# Substitutions in a minibinder against pyrimidine 5'-nucleotidase YjjG

The target was pyrimidine 5'-nucleotidase YjjG from Flavobacteriia.

Target sequence: MLAINSLTTLFFDLDHTLWDFETNSAMTFQKIFNEEKINFSLERFIETYSPINHDCWKRYRNNKITHQELRVQRLERTFQALEYSCSPELLDRINQRYVDYLSDFTQLFEGTQQLLFKLGKRYEMHIITNGFDTVQYHKMNNSGLQPFFGKVFTAEGVGFKKPSPQIFEFALNDTGKKASESLMIGDSLEADVEGALNVSMQAIHFNSHGESVHNLCPIVYSMKELERLLL

Starting binder: SDLLASRVLSYLQANLEAIKEAIKKTKSPKYKKEFEEYYEKFKKKYEEIKAEYPDFIKFDKSENYKYLKSLSDKQLLKSLKNLQIFLEN

Co-folded model of the target and the binder:
Amino acid sequence: MLAINSLTTLFFDLDHTLWDFETNSAMTFQKIFNEEKINFSLERFIETYSPINHDCWKRYRNNKITHQELRVQRLERTFQALEYSCSPELLDRINQRYVDYLSDFTQLFEGTQQLLFKLGKRYEMHIITNGFDTVQYHKMNNSGLQPFFGKVFTAEGVGFKKPSPQIFEFALNDTGKKASESLMIGDSLEADVEGALNVSMQAIHFNSHGESVHNLCPIVYSMKELERLLL
Amino acid sequence: SDLLASRVLSYLQANLEAIKEAIKKTKSPKYKKEFEEYYEKFKKKYEEIKAEYPDFIKFDKSENYKYLKSLSDKQLLKSLKNLQIFLEN
């Protein structure tokens, strides 16, 4: 159960919570496929890529692979699974262009800006993300999210990844906020919800991509549902 | 509303400082003119909001300033256009 009356501060994840990663990623790959003249079904590529990318981020979060390994492995595994012959040179170009283009796409989940205007009148708002400094600042800047948020806490900048307690504790200390007055809103059950609960913050699971249901905290599937809980 | 206004004022201040630095550094007359126009627009908007919310709380925007300062002229101009759209809403 949420204790709304005590809340002063919201911490948001960026990717898959505010910034529609799947849509922007698909748009990025469409641009790359057009430029490289790759004659392969984008829909079939994305269907294969998305679970592989999710697994790579999980392994990275758990320190099983490095960031560089993640960037290479997600594309290698995808093309291997699709049995698409991709030269090392082409793979490298796709990887580099993906990194270069992704933050240029600006889709947010429906209703995000409107809700943030309303929430910003009542709450202090910050970002906690496992993404990387420059990339996350570009995403926020290009999508118009920057004015809504006080601080952006990245795994790279803090030195710890969600669900590690240290990134949450750093964010609380740096903002001068108590866990009891703070709420984490994110799409990852493990990284966001369990991570926040482990440091006695409240949580809402923004279940944007089909994680299993649970009883740990409220689950929402849209900005409209999130609004009903917080306003 | 004071909380949102305070955040917006603090972010505007960081942008005003970043624009001032970009005006000094740019070698492009076109970008310099654009930055001067945005500086005046944002300074006017800052004073309007400050007048409406005189008791605003200043938020630390030093990391936002560092980020804005790191942008190319083209990137900064795009960022300023996005901020203008935000301020109009």
């Amino acid at each position: 159960m949420l204790a709304i009356n005590s809340l002063t501060t919201l911490f948001f994840d960026l990717d898959h919570t505010l910034w529609d990663f799947e849509t922007n990623s698909a748009m990025t790959f469409q641009k790359i496929f057009n430029e490289e003249k790759i004659n392969f079904s984008l829909e079939r590529f994305i269907e294969t890529y998305s679970p592989i990318n999710h697994d790579c981020w999980k392994r990275y979060r758990n320190n099983k692979i490095t960031h560089q390994e993640l960037r290479v492995q997600r594309l290698e595994r995808t093309f291997q699974a699709l049995e698409y012959s991709c030269s090392p040179e082409l793979l490298d170009r796709i990887n580099q262009r993906y990194v270069d283009y992704l933050s240029d796409f600006t889709q947010l989940f429906e209703g995000t800006q409107q809700l943030l205007f309303k929430l910003g009148k009542r709450y202090e708002m910050h970002i906690i993300t496992n993404g990387f400094d420059t990339v996350q600042y570009h995403k926020m800047n290009n999508s118009g999210l920057q004015p809504f948020f006080g601080k952006v806490f990245t795994a790279e900048g803090v030195g710890f990844k969600k669900p590690s307690p240290q990134i949450f504790e750093f964010a609380l200390n740096d903002t001068g906020k108590k866990a009891s007055e703070s709420l984490m809103i994110g799409d990852s059950l493990e990284a966001d919800v369990e991570g926040a609960l482990n440091v006695s913050m409240q949580a809402i699971h923004f279940n944007s991509h089909g994680e299993s249901v649970h009883n740990l905290c409220p689950i929402v599937y849209s900005m409209k549902e999130l609004e009903r809980l917080l306003l | 509303s004071d909380l949102l206004a305070s955040r917006v004022l603090s972010y505007l201040q960081a942008n005003l400082e970043a624009i001032k630095e970009a005006i000094k550094k740019t070698k492009s007359p076109k970008y310099k003119k654009e930055f001067e126009e945005y500086y005046e627009k944002f300074k006017k908007k800052y004073e309007e909001i400050k007048a409406e919310y005189p008791d605003f709380i200043k938020f630390d925007k030093s990391e936002n300033y560092k980020y804005l300062k790191s942008l190319s002229d083209k990137q900064l101009l795009k960022s300023l256009k996005n901020l203008q759209i935000f301020l109009e809403n």

All structures and statements about binding come from computed predictions, not measurements.

## K61->F

K61->F weakened the modelled interaction. The binder's loop lysine had hydrogen-bonded to the backbone of target F149, whereas phenylalanine, which has no side-chain donor, lay against target G150. New polar contacts elsewhere did not compensate, and the starting design remained the template.

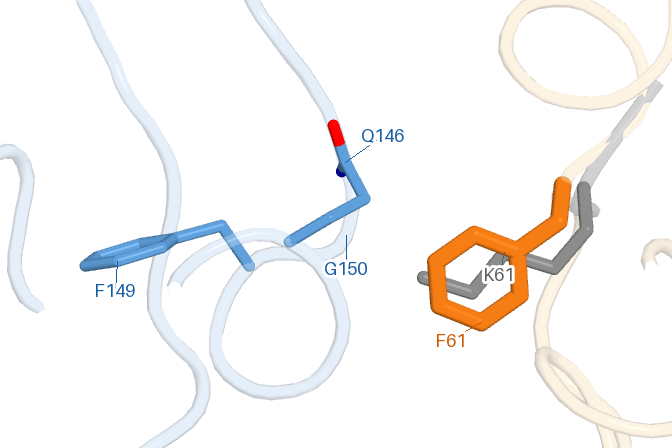
K61->F near target Q146, F149 and G150, with the old side chain gray, the new one orange and target residues blue. The close-ups each come from a single predicted structure, whose polar contacts are dashed; the text follows the consensus of the predictions, so the two can differ.

## Y11->R + D60->F + L68->F + N82->I

This variant had a much weaker modelled interaction and could not be placed reliably. It removed the helix 1 ring lying against target Q146 and P147 and the helix 4 amide bonded to the target N142 backbone. Either loss may have mattered, but neither was isolated.

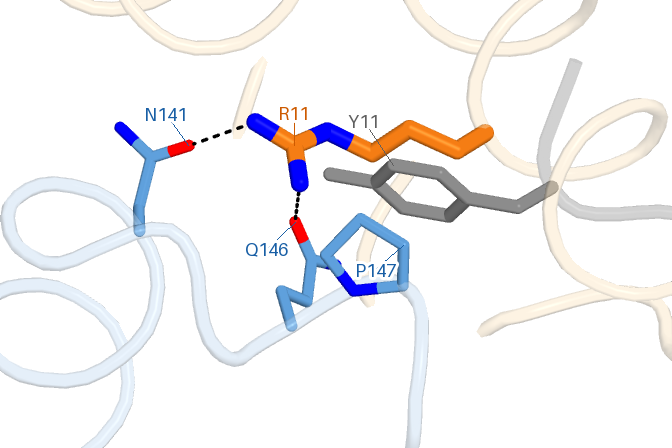
Y11->R with target N141, Q146 and P147.

## R7->A + F59->I + N64->G + S79->D

The modelled interaction weakened sharply. Binder R7 had reached from helix 1 to hydrogen-bond with the backbone of target Y123 and F148; alanine only grazed the site. Glycine lost the bond from binder N64 to target Q146, and isoleucine shifted binder position 59 from target E124 to G150 and K151. Binder D79 still bonded to target N141.

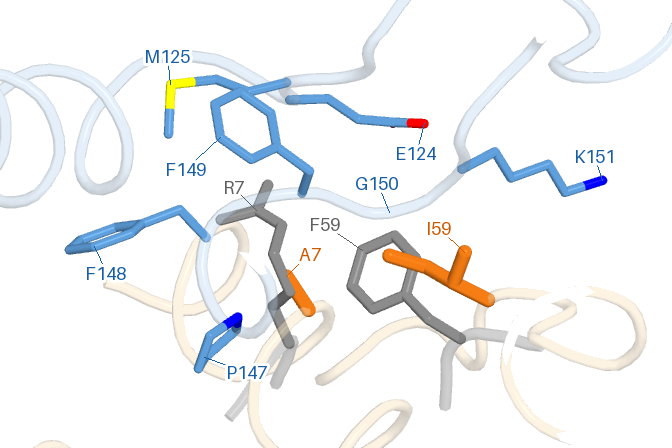
R7->A and F59->I with target E124, M125 and P147 through K151.

## L4->D + Q75->D + N82->R + F86->L

Together, these substitutions made the modelled interaction weaker. Binder L4 gave up its packing against target K121 and its backbone bond to G120. In helix 4, leucine at 86 kept target P147 but lost F117 and F148. Reduced nonpolar contact plausibly outweighed the bonds from binder R82 to the backbone of target N141 and N142.

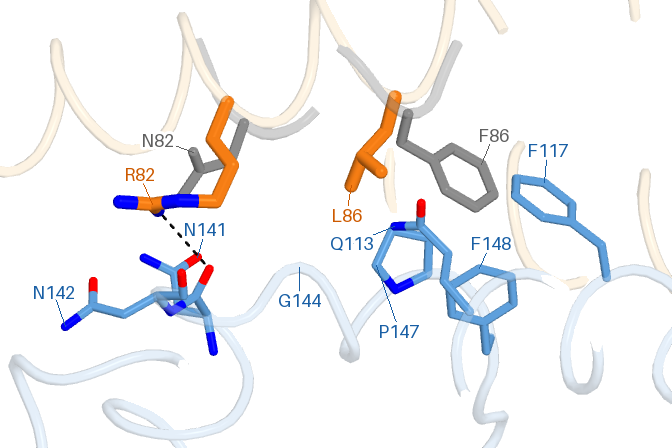
F86->L and N82->R with target residues including F117, N141, N142, P147 and F148.

## L3->Y + K61->R + Y67->Q + F86->H

A large drop in modelled interaction strength followed. Binder Y3 left target Y123, and Q67 kept target Y137 but lost H138 and N141. The more polar histidine at 86 exchanged the hydrophobic patch for target Q113, S143 and G144. Binder R61 preserved the bond to target F149, suggesting that the cost lay elsewhere.

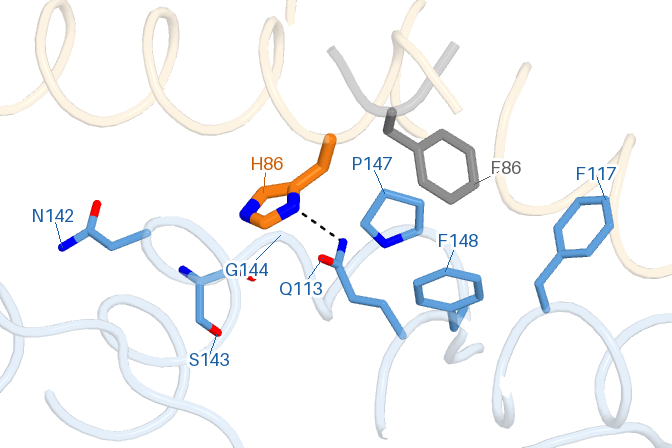
F86->H with target residues including Q113, F117, S143, G144 and F148.

## R7->N + Y11->A + Q75->V + L83->F

The modelled interaction was weaker than the template's. Binder N7 still bonded to the target F148 backbone but lacked arginine's packing, and A11 touched target P147 without Q146. Binder F83 gained contact with target P147, apparently too little to offset the smaller helix 1 side chains and a lost bond between binder S79 and target N141.

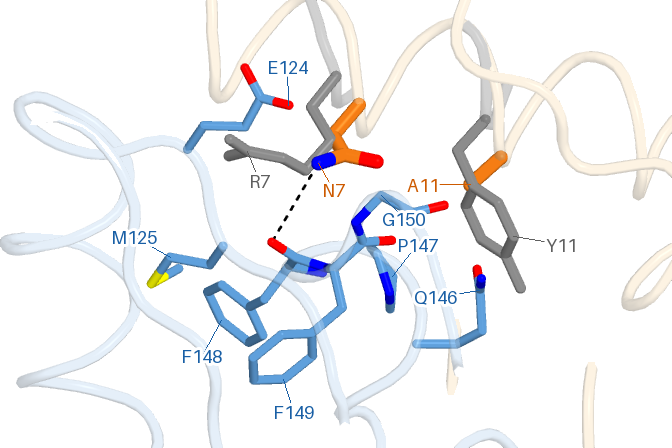
R7->N and Y11->A with target E124, M125 and Q146 through G150.

## K58->E

K58->E strengthened the modelled interaction and became the template. Neither residue at this loop position touched the target consistently, so the contacts did not explain the gain. Reversing the charge may have suited nearby target K151. Binder R7 and K61 lost their bonds to target F148 and F149, respectively, so those bonds appeared dispensable.

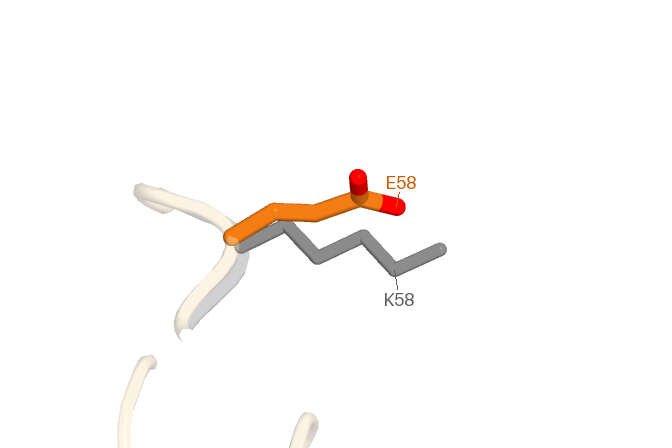
K58->E, with no target residue close enough to be drawn.

## Y11->F + E63->Y

With this pair, the modelled interaction weakened. Binder F11 retained tyrosine's contacts with target Q146 and P147, and Y63 in helix 3 added packing against target Y137, K151 and V152. Binder N89 lost target F117. More packing was no help, possibly because an acid near target K151 had been removed.

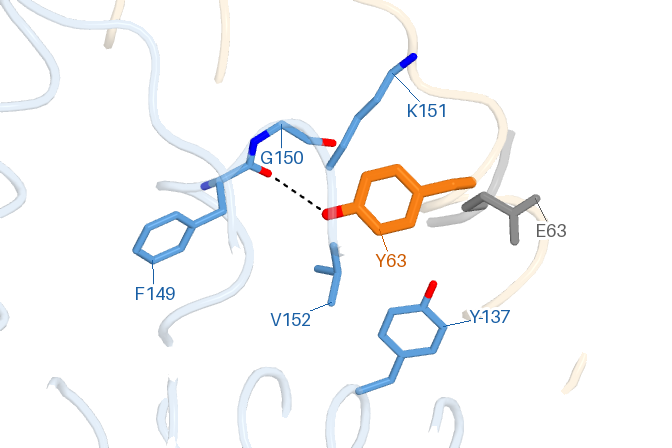
E63->Y with target Y137 and F149 through V152.

## N64->T

Threonine at 64 gave a weaker modelled interaction. The asparagine in binder helix 3 had hydrogen-bonded to target Q146, which the shorter, branched threonine only brushed. This single substitution suggested that the amide's reach and geometry mattered.

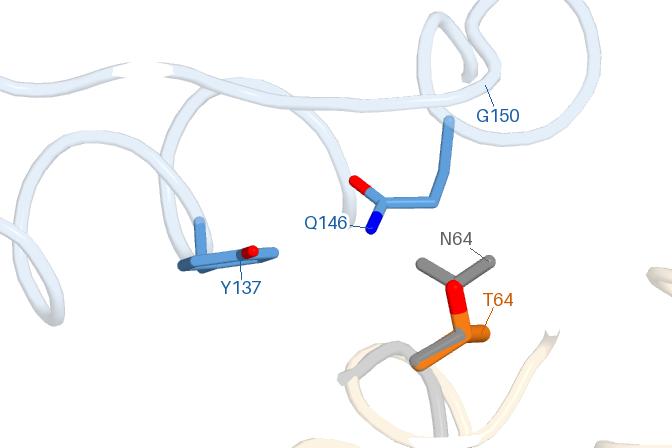
N64->T with target Y137, Q146 and G150.

## E63->D + N89->I

The modelled interaction grew stronger, and both substitutions were carried forward. Binder D63 kept the negative charge and a marginal contact with target Y137 while approaching K151. The terminal isoleucine lost asparagine's contact with target F117. These small changes did not clearly account for the gain.

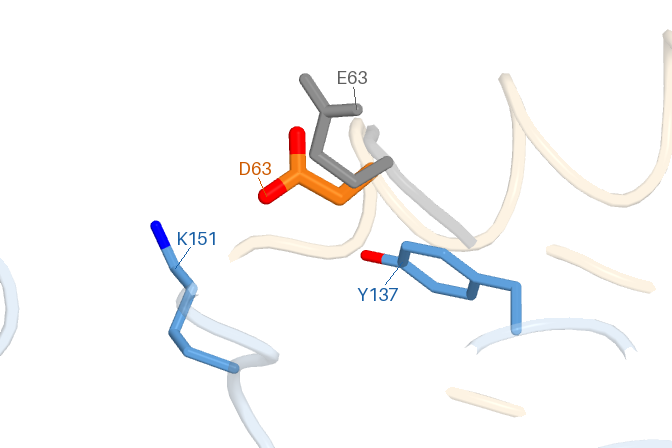
E63->D with target Y137 and K151.

## V8->T + S62->E + S72->N + I89->Q

This combination yielded a stronger modelled interaction and replaced the template. Binder Q89 restored contact with target F117, and binder K78 settled against target N142. Binder positions 8, 62 and 72 made no lasting target contact before or after, and no single substitution could be credited.

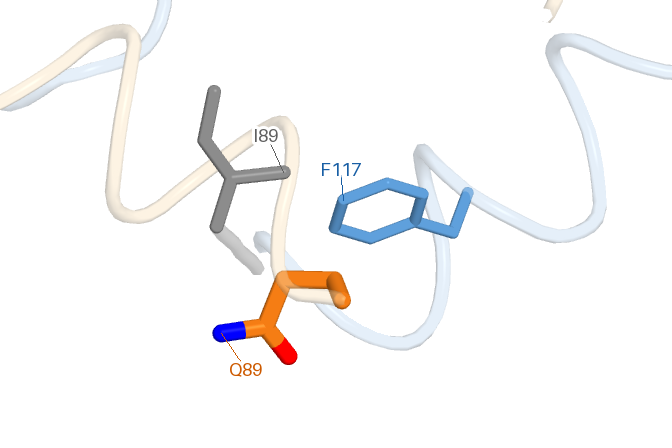
I89->Q with target F117, the old binder superimposed on the new pose.

## F86->Y

F86->Y left the modelled interaction essentially unchanged and was not adopted. Tyrosine covered the same target residues, F117, P147 and F148. The patch appeared to accept either six-membered ring, with no benefit from the hydroxyl.

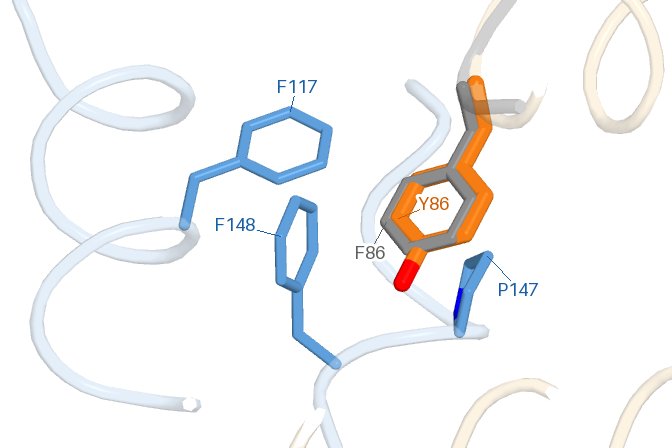
F86->Y with target F117, P147 and F148.

## L3->Y + N64->F + Y67->F + F86->V

The modelled interaction became far weaker. Binder F64 and F67 lay against the target but lacked the polar groups that had bonded to target Q146 and H138, respectively. The small V86 lost target F117 and P147, and binder Y3 moved from target Y123 to E124. Added hydrophobicity in helix 3 evidently did not cover these losses.

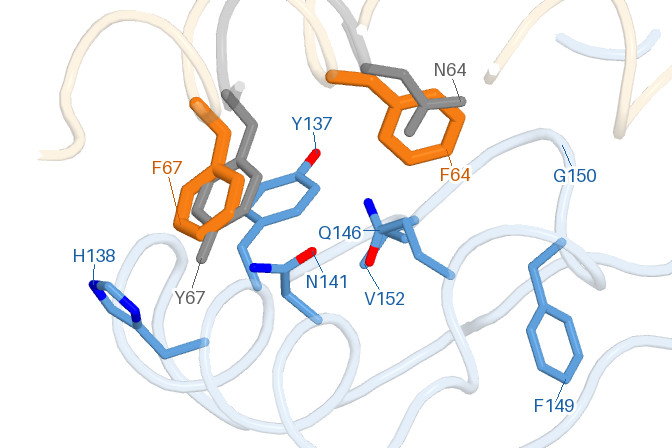
Y67->F and N64->F with target residues including Y137, H138, N141 and Q146.

## L4->F + R7->F + K78->R + F86->L

These substitutions greatly weakened the modelled interaction, leaving the binder's position uncertain. In the template, binder L4 and F86 both contacted target F117, and binder R7 lay along target F149 and G150. Rigid rings in helix 1 may have fitted poorly while leucine at 86 covered less surface.

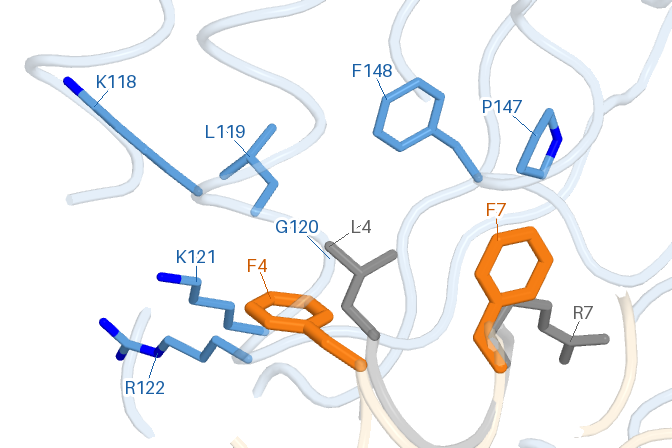
L4->F and R7->F with target K118 through R122, P147 and F148, the variant superimposed on the earlier design's pose.

## D60->V

Replacing D60 with valine weakened the modelled interaction. By this stage, the binder's loop aspartate formed a salt bridge with target K151. Uncharged valine made no persistent target contact, so the lost charge pair was the likely cause.

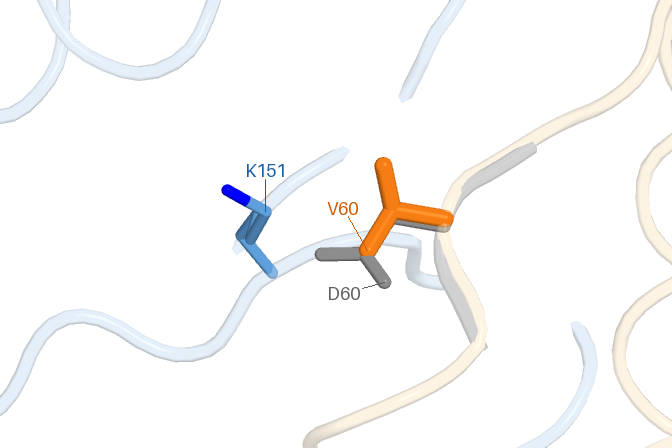
D60->V with target K151.

## L80->M

The modelled interaction held about level with L80->M, and the template was kept. Neither side chain at this helix 4 position engaged the target, consistent with a neutral exchange of similar hydrophobic residues.

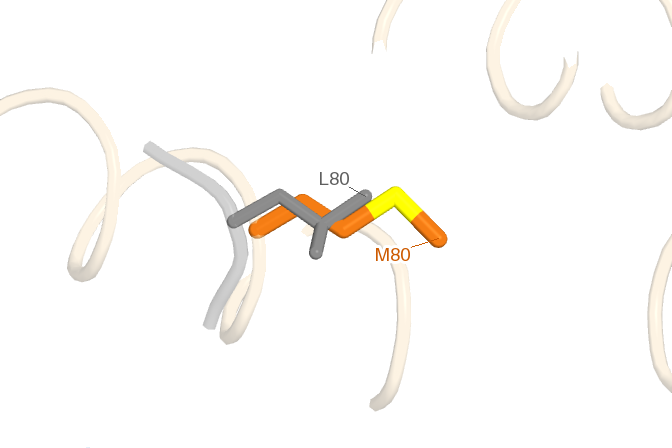
L80->M, with no target residue close enough to be drawn.

## L3->A + R7->L + D60->T + L71->M

The variant showed a far weaker modelled interaction, with no dependable placement. It shortened binder L3, which had rested on target Y123, replaced R7 beside target F149, and removed the acid paired with target K151. The preceding valine result at 60 suggested that this last loss contributed.

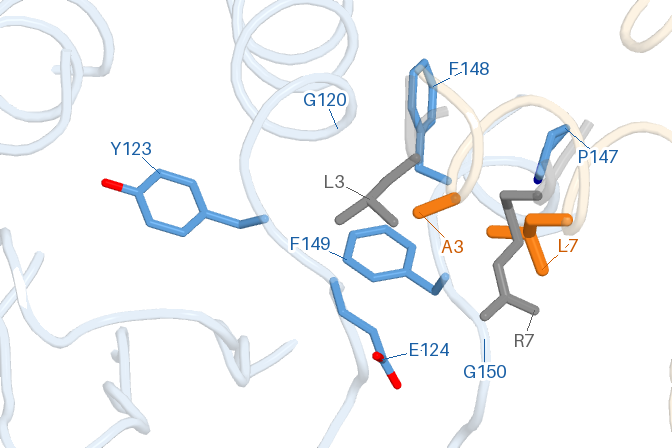
R7->L and L3->A with target G120, Y123, E124 and P147 through G150.

## D2->N + L3->M + Y11->L + S79->D

Here the modelled interaction weakened greatly, and the binding arrangement was unresolved. The substitutions altered binder side chains facing target Y123, P147 and N141, and removed an acid near target K121. Their individual effects could not be separated.

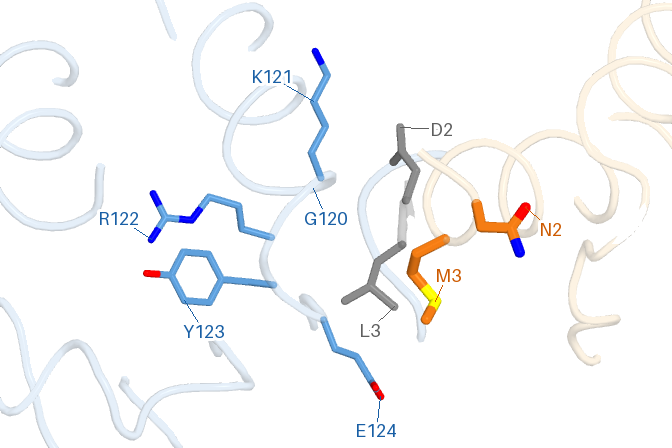
L3->M and D2->N with target G120 through E124.

## Final design and target preferences

The best design carried V8->T + K58->E + S62->E + E63->D + S72->N + N89->Q. Its modelled interaction was much stronger than the starting design's, and its interface was predicted with confidence.

Final binder: SDLLASRTLSYLQANLEAIKEAIKKTKSPKYKKEFEEYYEKFKKKYEEIKAEYPDFIEFDKEDNYKYLKSLNDKQLLKSLKNLQIFLEQ

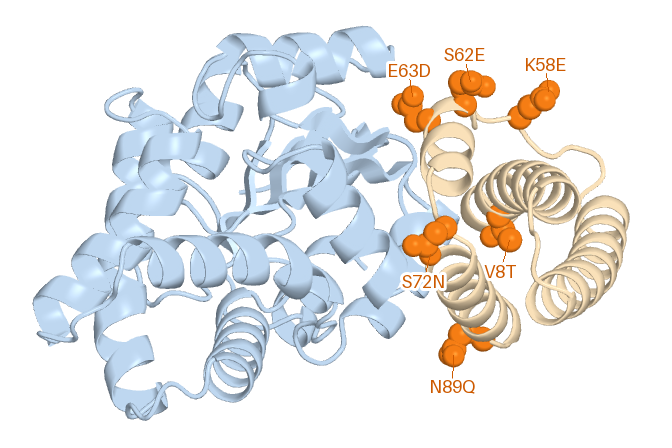
The final complex, with the target pale blue, the binder pale orange and side chains differing from the start as orange spheres.

Single substitutions gave the clearest guidance. The predictions favored an amide at binder 64 for target Q146, an acid at binder 60 for target K151, and glutamate over lysine at binder 58. Binder D63 also formed a salt bridge with target K151 in the final model. Phenylalanine and tyrosine served equally at binder 86, against target F117, P147 and F148.

Evidence for the remaining positions came from combined substitutions and modelled contacts. It favored leucines at binder 3 and 4 against target Y123 and F117/K121, a long arginine at 7 along target F149 and G150, and tyrosine at 11 over target Q146 and P147. Binder Y67 supplied both a ring and a hydrogen bond at target H138, while the polar binder S79 and N82 bonded to target N141 and N142.

The predictions disfavored phenylalanine at binder 61, removing the acid at 60, and replacing the amide at 64. Variants that shrank the ring at 86 or replaced L3, L4, R7, Y11 or Y67 also had weaker modelled interactions, although always alongside other changes.